Interviewer: The target is an ABM domain-containing protein from Actinomycetes, with this sequence: MTVIATLELRLRPDRLDDAPAVLEEVLAETRAFPGNHGVEVLTDVEDPTHVTALERWESLEHDDAYRTWRAGDGQRPALAALLAAAPVLTRWSTSS

The starting design is a 63-residue minibinder: SLSPEERELLELLKALVRETAAAGQDEDDPDFQEALRKIEENPDGEYDEETYKAPLRYISRLI

A model of the two together, with the target as the first chain:
């Protein structure tokens, strides 16, 4: 079952100059992970600190494996350091 | 021991977890609960690697 993950981020206002490069590097790894079918980055038109990554995954199991890797060997403290709040992750299934 | 950069990140991670707890977000998440427990057990645990690893794991899994 195909899964869409929306990763809602709140970036620190004083780190907005750093954030795009760090986020792009992290999401490049996400896009390369087995089972990923693309990532779109959405920036709130009224708030540049409010960014959502829309990720398409082949299955919930693929997304679980990715997040398990991110919690361990795939940790990227540089992105965590840019956050003003804990990310909000929602996972969606699509129905016909 | 934690590097100066890791100590700075730990303070940020503590703030993120405390804010999440105040908002009632992710209450049933085991990684969140472990992060909160470690932070509360060691409020001055700036040099404690286990207190650093738990919140980093929680935040990182969401990314």
């Amino acid at each position: 079952m195909t899964v869409i993950a929306t990763l809602e981020l709140r970036l620190r206002p004083d780190r907005l100059d750093d954030a795009p490069a760090v986020l792009e590097e992290v999401l490049a790894e996400t896009r390369a992970f087995p089972g990923n079918h693309g990532v779109e980055v959405l920036t709130d038109v009224e708030d540049p600190t409010h960014v959502t990554a829309l990720e398409r995954w082949e299955s919930l199991e693929h997304d679980d494996a990715y997040r398990t890797w991110r919690a361990g060997d795939g940790q990227r403290p540089a992105l965590a350091a840019l956050l003003a709040a804990a990310p909000v992750l929602t996972r969606w299934s699509t129905s016909s | 021991s934690l590097s100066p950069e890791e100590r700075e990140l730990l303070e940020l991670l503590k703030a993120l977890v405390r804010e999440t707890a105040a908002a009632g977000q992710d209450e049933d998440d085991p990684d969140f609960q472990e992060a909160l427990r470690k932070i509360e057990e060691n409020p001055d645990g700036e040099y404690d690697e286990e207190t650093y690893k738990a919140p980093l794991r929680y935040i990182s899994r969401l990314i």

How does it sit?

Designer: Its first helix lays Leu9, Leu12 and Leu16 along a nonpolar, alanine-rich stretch of the target, from Pro77 to Ala85. In its third helix, Leu56 and Ser60 meet target Gln75, Arg57 and Arg61 meet target Ala71, and Ile59 and Leu62 reach target Pro87. Its last three residues make backbone hydrogen bonds to target Arg67, with Ile63 also bonding to target Tyr66 and resting against target Leu79. All structures and outcomes here are computed, so experiments might show something different.

Interviewer: What happens with Leu56 to Asn and Ile59 to Val in the binder?

Designer: The variant ranks far worse than the parent sequence, meaning the best design so far. Asn56 adds a hydrogen bond to target Gln75, but the shorter Val59 leaves target Ala86 and Pro87 for Ala80. The new bond probably cannot repay the loss of nonpolar surface.

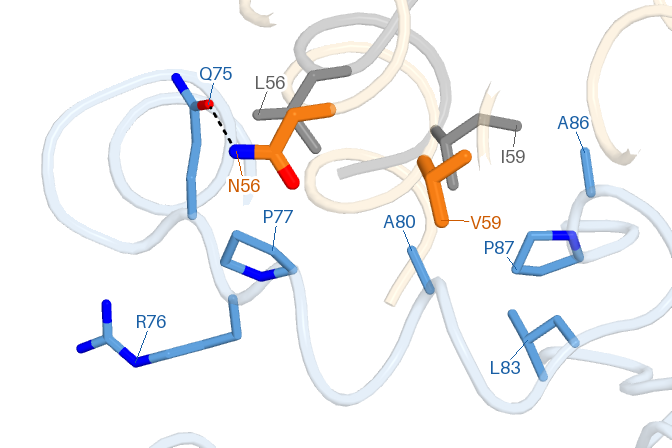
Leu56 to Asn and Ile59 to Val near target Gln75, Ala80 and Pro87, with old side chains gray, new ones orange and target residues blue. The close-ups each come from a single predicted structure, whose polar contacts are dashed; the text counts only contacts that most of the models share.

Interviewer: And Thr51 to Val, Ile59 to Phe and Ser60 to Asn?

Designer: The predicted effect is negative. Position 51 stays off the interface, and Phe59 keeps isoleucine's partners. Asn60 adds contact with target Arg70 and a hydrogen bond to the target's Arg76 backbone. However, binder Leu56 loses target Gln75, and binder Ile63 its bond to target Arg67, which may outweigh those gains.

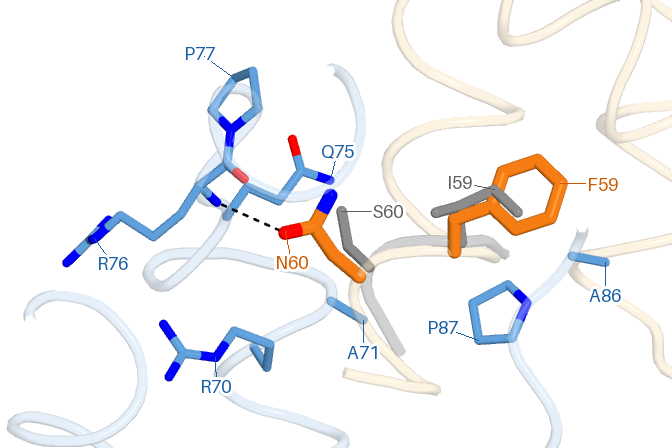
Ile59 to Phe and Ser60 to Asn, with target Arg70, Arg76 and Pro87.

Interviewer: What about Gln25 to Gly with Tyr58 to Ser?

Designer: That ranks worse. Both original residues graze the target around Ala86, and neither replacement holds a contact. The first helix's packing also shifts. Those larger side chains may help support the binder's shape.

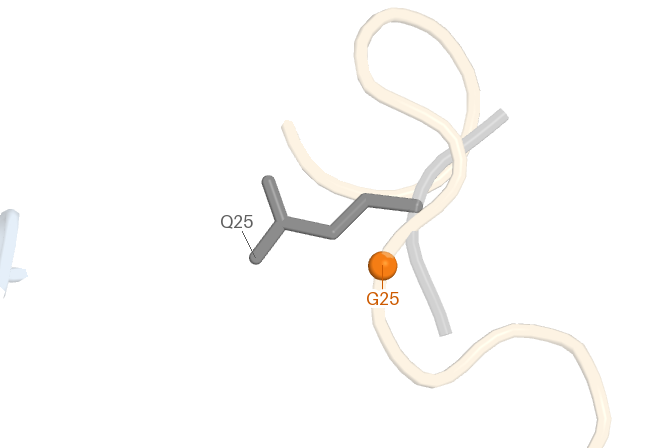
Gln25 to Gly, with the parent binder overlaid on the variant's pose.

Interviewer: How do Thr20 to Gln, Lys38 to Met and Arg61 to Ser fare?

Designer: The ranking is essentially unchanged, so the parent sequence stays. Gln20 settles against target Ala86, while position 38 remains out of contact. Ser61 gives up arginine's backbone bond to target Arg67 and most of its packing. Gains and losses may cancel.

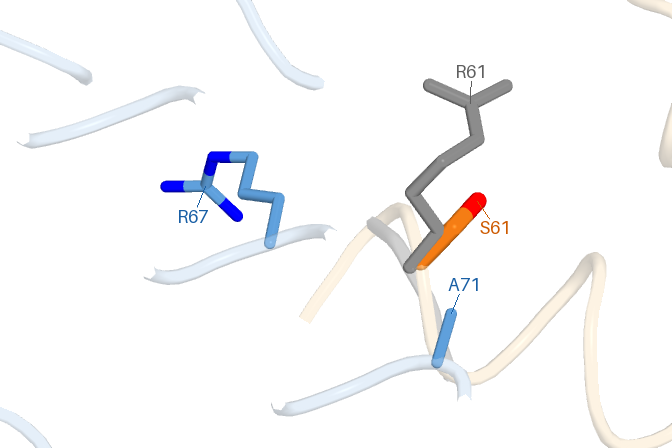
Arg61 to Ser beside target Arg67 and Ala71.

Interviewer: Take Glu19 to Tyr, Arg57 to Leu and Arg61 to Val.

Designer: Together they are predicted to destabilize the complex greatly. No reliable pose emerges, so the new contacts are unknown. Both arginines lie against target Ala71 in the parent sequence, and shorter, branched residues may not match their reach.

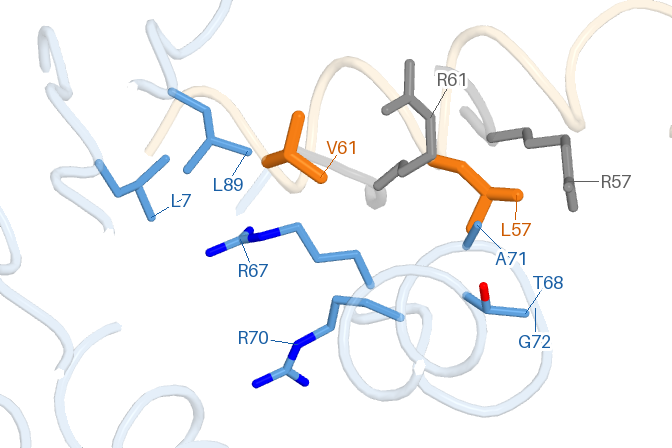
Arg57 to Leu and Arg61 to Val, overlaid on the parent's pose near target Arg67 and Ala71.

Interviewer: And Leu13 to Tyr, Thr20 to Ser and Ile63 to Val?

Designer: This ranks far worse, and the binder's placement is uncertain. Leu13 and Thr20 only skim the target, whereas Ile63 sits against target Leu79. Shortening it could loosen that end, though tyrosine might also disturb the first helix.

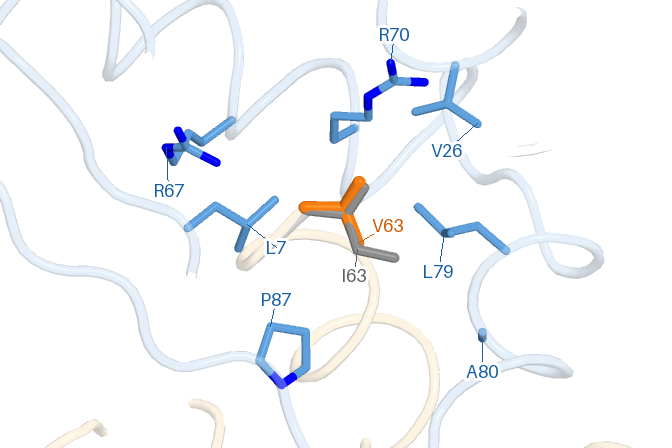
Ile63 to Val among target Leu7, Arg67 and Leu79.

Interviewer: What if the end changes together: Arg61 to Met, Leu62 to Trp and Ile63 to Phe?

Designer: The predicted effect is strongly negative, with no dependable pose. The original residues supply the backbone bonds to target Tyr66 and Arg67. Two bulky rings might keep that backbone from approaching closely enough.

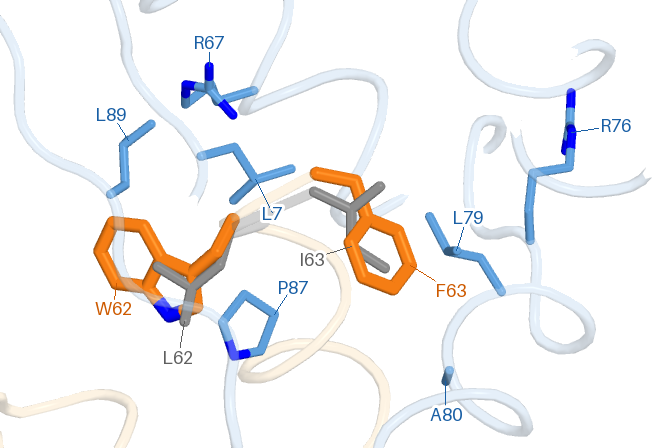
Leu62 to Trp and Ile63 to Phe near target Arg67, Leu79 and Pro87.

Interviewer: How about Tyr47 to Asn, Thr51 to Val and Arg61 to Lys?

Designer: This variant ranks better and becomes the parent sequence. Lysine, long and positive like arginine, keeps the backbone bond to target Arg67 and the contact with target Ala71. Positions 47 and 51 stay off the interface. Elsewhere, binder Glu19 gains target Ala85, while binder Ile63 gains target Ala80 but loses its bond to target Arg67. These mixed changes don't clearly explain the improvement.

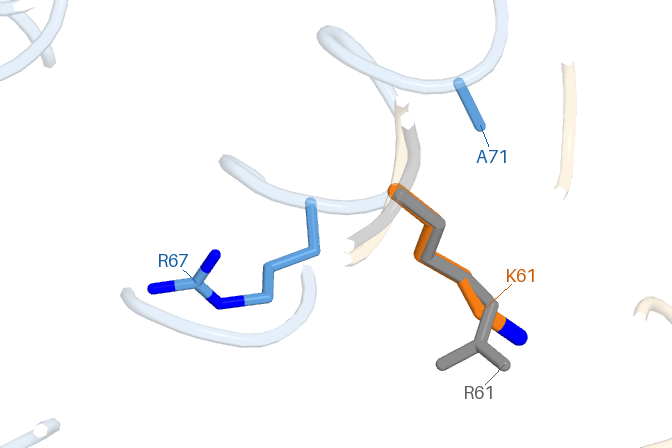
Arg61 to Lys beside target Arg67 and Ala71.

Interviewer: What do Leu9 to Phe and Leu16 to Asp do?

Designer: They are predicted to destabilize the complex severely. Phe9 loses target Pro77, and Asp16 loses target Leu83 and Ala85, keeping only Ala86. Burying a charge against this nonpolar patch is probably costly, although the ring may contribute too.

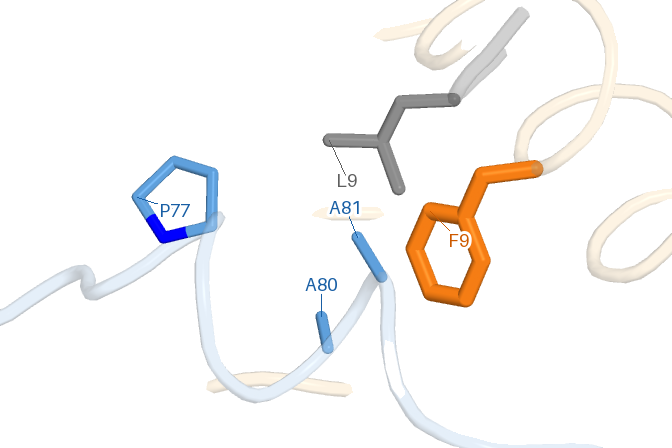
Leu9 to Phe with target Pro77, Ala80 and Ala81.

Interviewer: And Leu13 to Pro, Lys61 to Met and Leu62 to Tyr?

Designer: The variant ranks far worse and cannot be placed reliably. Proline lacks the backbone hydrogen a helix needs, so it may distort the first helix. Tyrosine may also fit poorly where Leu62 nestles against target Pro87 and Leu89.

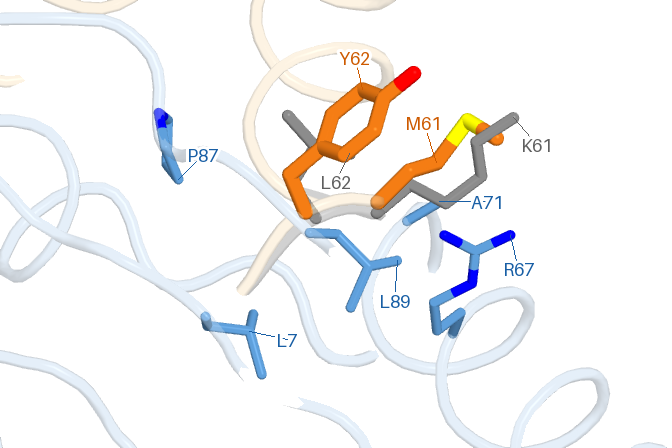
Lys61 to Met and Leu62 to Tyr near target Arg67, Pro87 and Leu89.

Interviewer: What comes of Arg7 to Lys with Thr20 to Ala?

Designer: The pair is predicted to stabilize the complex, and both are carried forward. Position 7 has no lasting target contact, and Ala20, like threonine, only brushes target Ala86. Binder Leu16 regains target Ala84 and binder Ile59 regains target Ala86, while binder Glu19 loses target Ala85. Alanine favors helices, so the benefit may be indirect, but neither mutation is isolated.

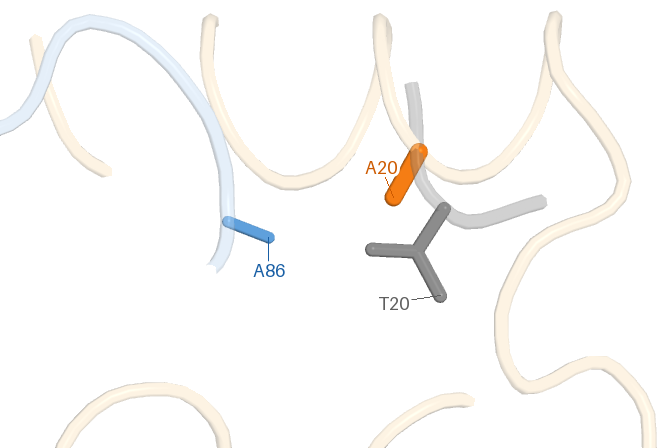
Thr20 to Ala beside target Ala86.

Interviewer: On that parent sequence, what about Ile59 to Phe and Ser60 to Asn?

Designer: The predicted effect is large and negative. Asn60 again bonds to the target's Arg76 backbone. Phe59 leaves target Ala86 and reaches target Leu79, Ala80 and Leu83, while binder Leu16 loses target Leu83 and Ala84. The ring may be crowding the first helix off its patch.

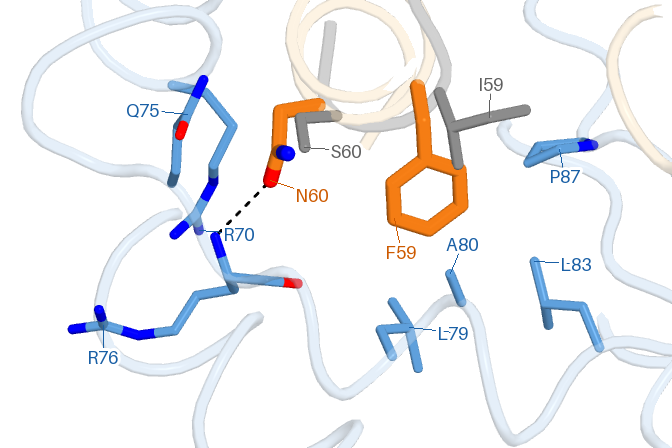
Ile59 to Phe and Ser60 to Asn among target Arg76, Leu79 and Leu83.

Interviewer: And Lys38 to Met with Ser60 to Asn?

Designer: The predicted effect is neutral, and the pair is not kept. Position 38 remains away from the target, and Asn60 makes the same added contacts. An extra hydrogen bond thus guarantees no gain, but the comparison points to Phe59 as the previous variant's likely problem.

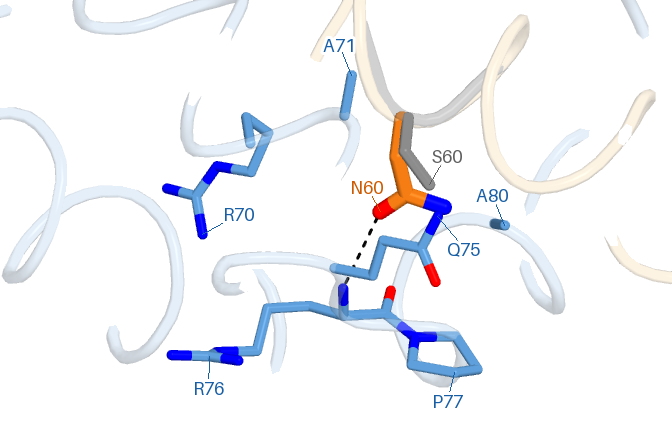
Ser60 to Asn with target Arg70, Gln75 and Arg76.

Interviewer: What about Leu10 to Lys with Ser60 to Asn?

Designer: That ranks better, and both join the parent sequence. Asn60 keeps serine's contact with target Gln75, while its longer side chain reaches target Arg70 and bonds to the target's Arg76 backbone. Neither residue at position 10 engages the target, but lysine may suit a solvent-facing site better. Since Asn60 brings no gain alongside Met38, the credit belongs to the combination.

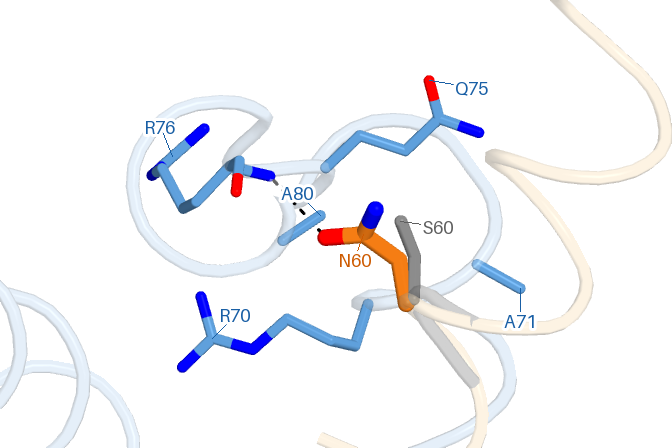
Ser60 to Asn near target Arg70, Gln75, Arg76 and Ala80.

Interviewer: How do Gln25 to Leu and Lys61 to Trp compare?

Designer: They rank far worse. In the parent sequence, Gln25 now hydrogen-bonds to the target's Pro87 backbone, which leucine's side chain cannot do. Trp61 retains lysine's contacts, yet the first helix loses packing at target Pro77, Leu83 and Ala84. Either the missing bond or the added bulk could be responsible.

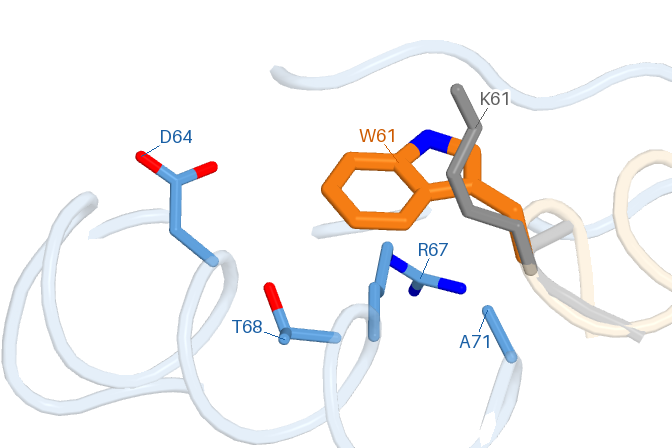
Lys61 to Trp near target Asp64, Arg67 and Ala71.

Interviewer: Consider Leu12 to Phe, Asn60 to Asp and Ile63 to Arg.

Designer: These are predicted to destabilize the complex substantially. Phe12 trades target Ala81 for target Arg12. Asp60 keeps asparagine's contacts, and Arg63 adds a bond to the target's Arg76 backbone, but binder Leu62 loses its backbone bond to target Arg67. A charge beside target Leu79 may also be unfavorable.

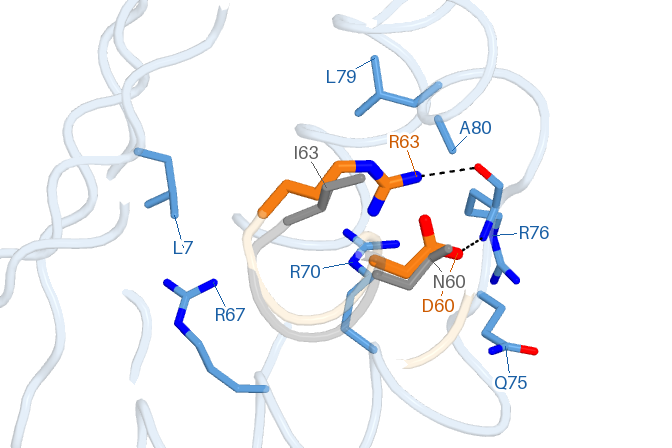
Asn60 to Asp and Ile63 to Arg among target Arg67, Arg76 and Leu79.

Interviewer: And Asp26 to Ile with Leu56 to Tyr?

Designer: Here the predicted effect is strongly negative. Ile26 drops aspartate's faint contact with target Pro87. Tyr56 still meets target Gln75 and Pro77, but binder Leu9 loses target Pro77 and Ala81, and binder Leu16 loses target Leu83. The larger ring may displace the first helix, or the loop mutation may alter the fold.

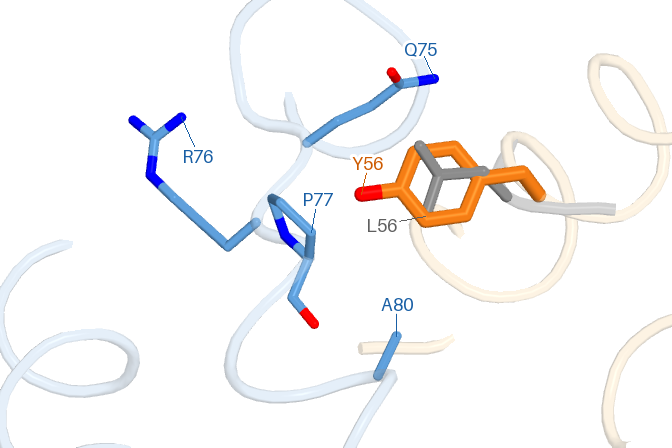
Leu56 to Tyr beside target Gln75 and Pro77.

Interviewer: What happens with Leu12 to Phe and Tyr58 to Ile?

Designer: The variant ranks far worse, without a trustworthy pose to explain why. Leu12 normally rests on target Ala81, while Tyr58 is peripheral. Both variants containing Phe12 fare badly, suggesting a poor fit for the ring, though each has other mutations.

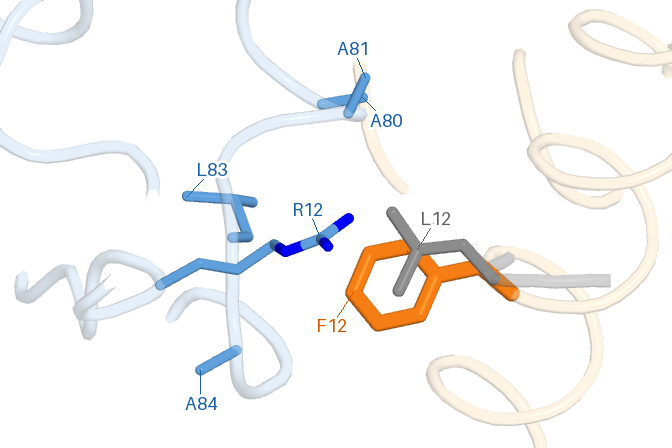
Leu12 to Phe near target Arg12, Ala81 and Leu83.

Interviewer: Which design is best overall?

Designer: The one carrying Arg7 to Lys, Leu10 to Lys, Thr20 to Ala, Tyr47 to Asn, Thr51 to Val, Ser60 to Asn and Arg61 to Lys. It ranks far better than the start, and its interface is predicted with confidence.

Its sequence is: SLSPEEKELKELLKALVREAAAAGQDEDDPDFQEALRKIEENPDGENDEEVYKAPLRYINKLI

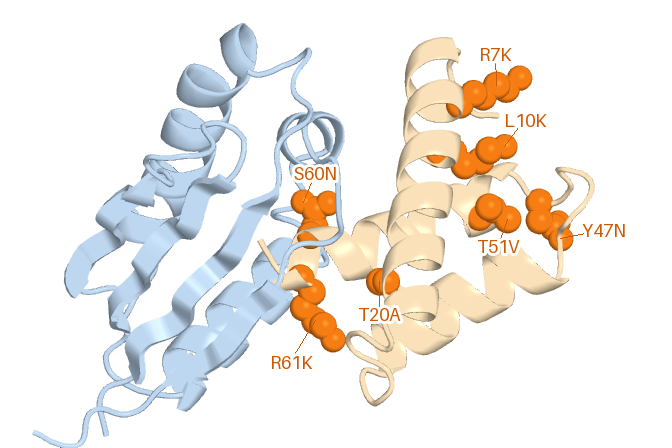
The final complex, with the target pale blue, the binder pale orange and side chains that differ from the start as orange spheres.

Interviewer: So what does this target want from a binder?

Designer: The predictions favor leucines at binder positions 9, 12 and 16, covering the target's nonpolar stretch from Pro77 to Ala85. They also favor aliphatic side chains at the other end: Leu56 against target Gln75 and Pro77, Ile59 and Leu62 around target Pro87, and Ile63 on target Leu79.

The preferred polar contacts involve backbone. The binder's last residues bond to target Tyr66 and Arg67, with a long, flexible lysine fitting at 61. The amides of binder Gln25 and Asn60 reach the target's backbone at Pro87 and Arg76, respectively.

The predictions disfavor variants that put aromatic rings in place of the interface's leucines and isoleucines, shorten those residues, give them a charge, or put proline in the first helix. Because the mutations come in groups, these are patterns rather than separate verdicts. The favored variants preserve the aliphatic contact residues and pair modest changes at or near the interface with changes away from it.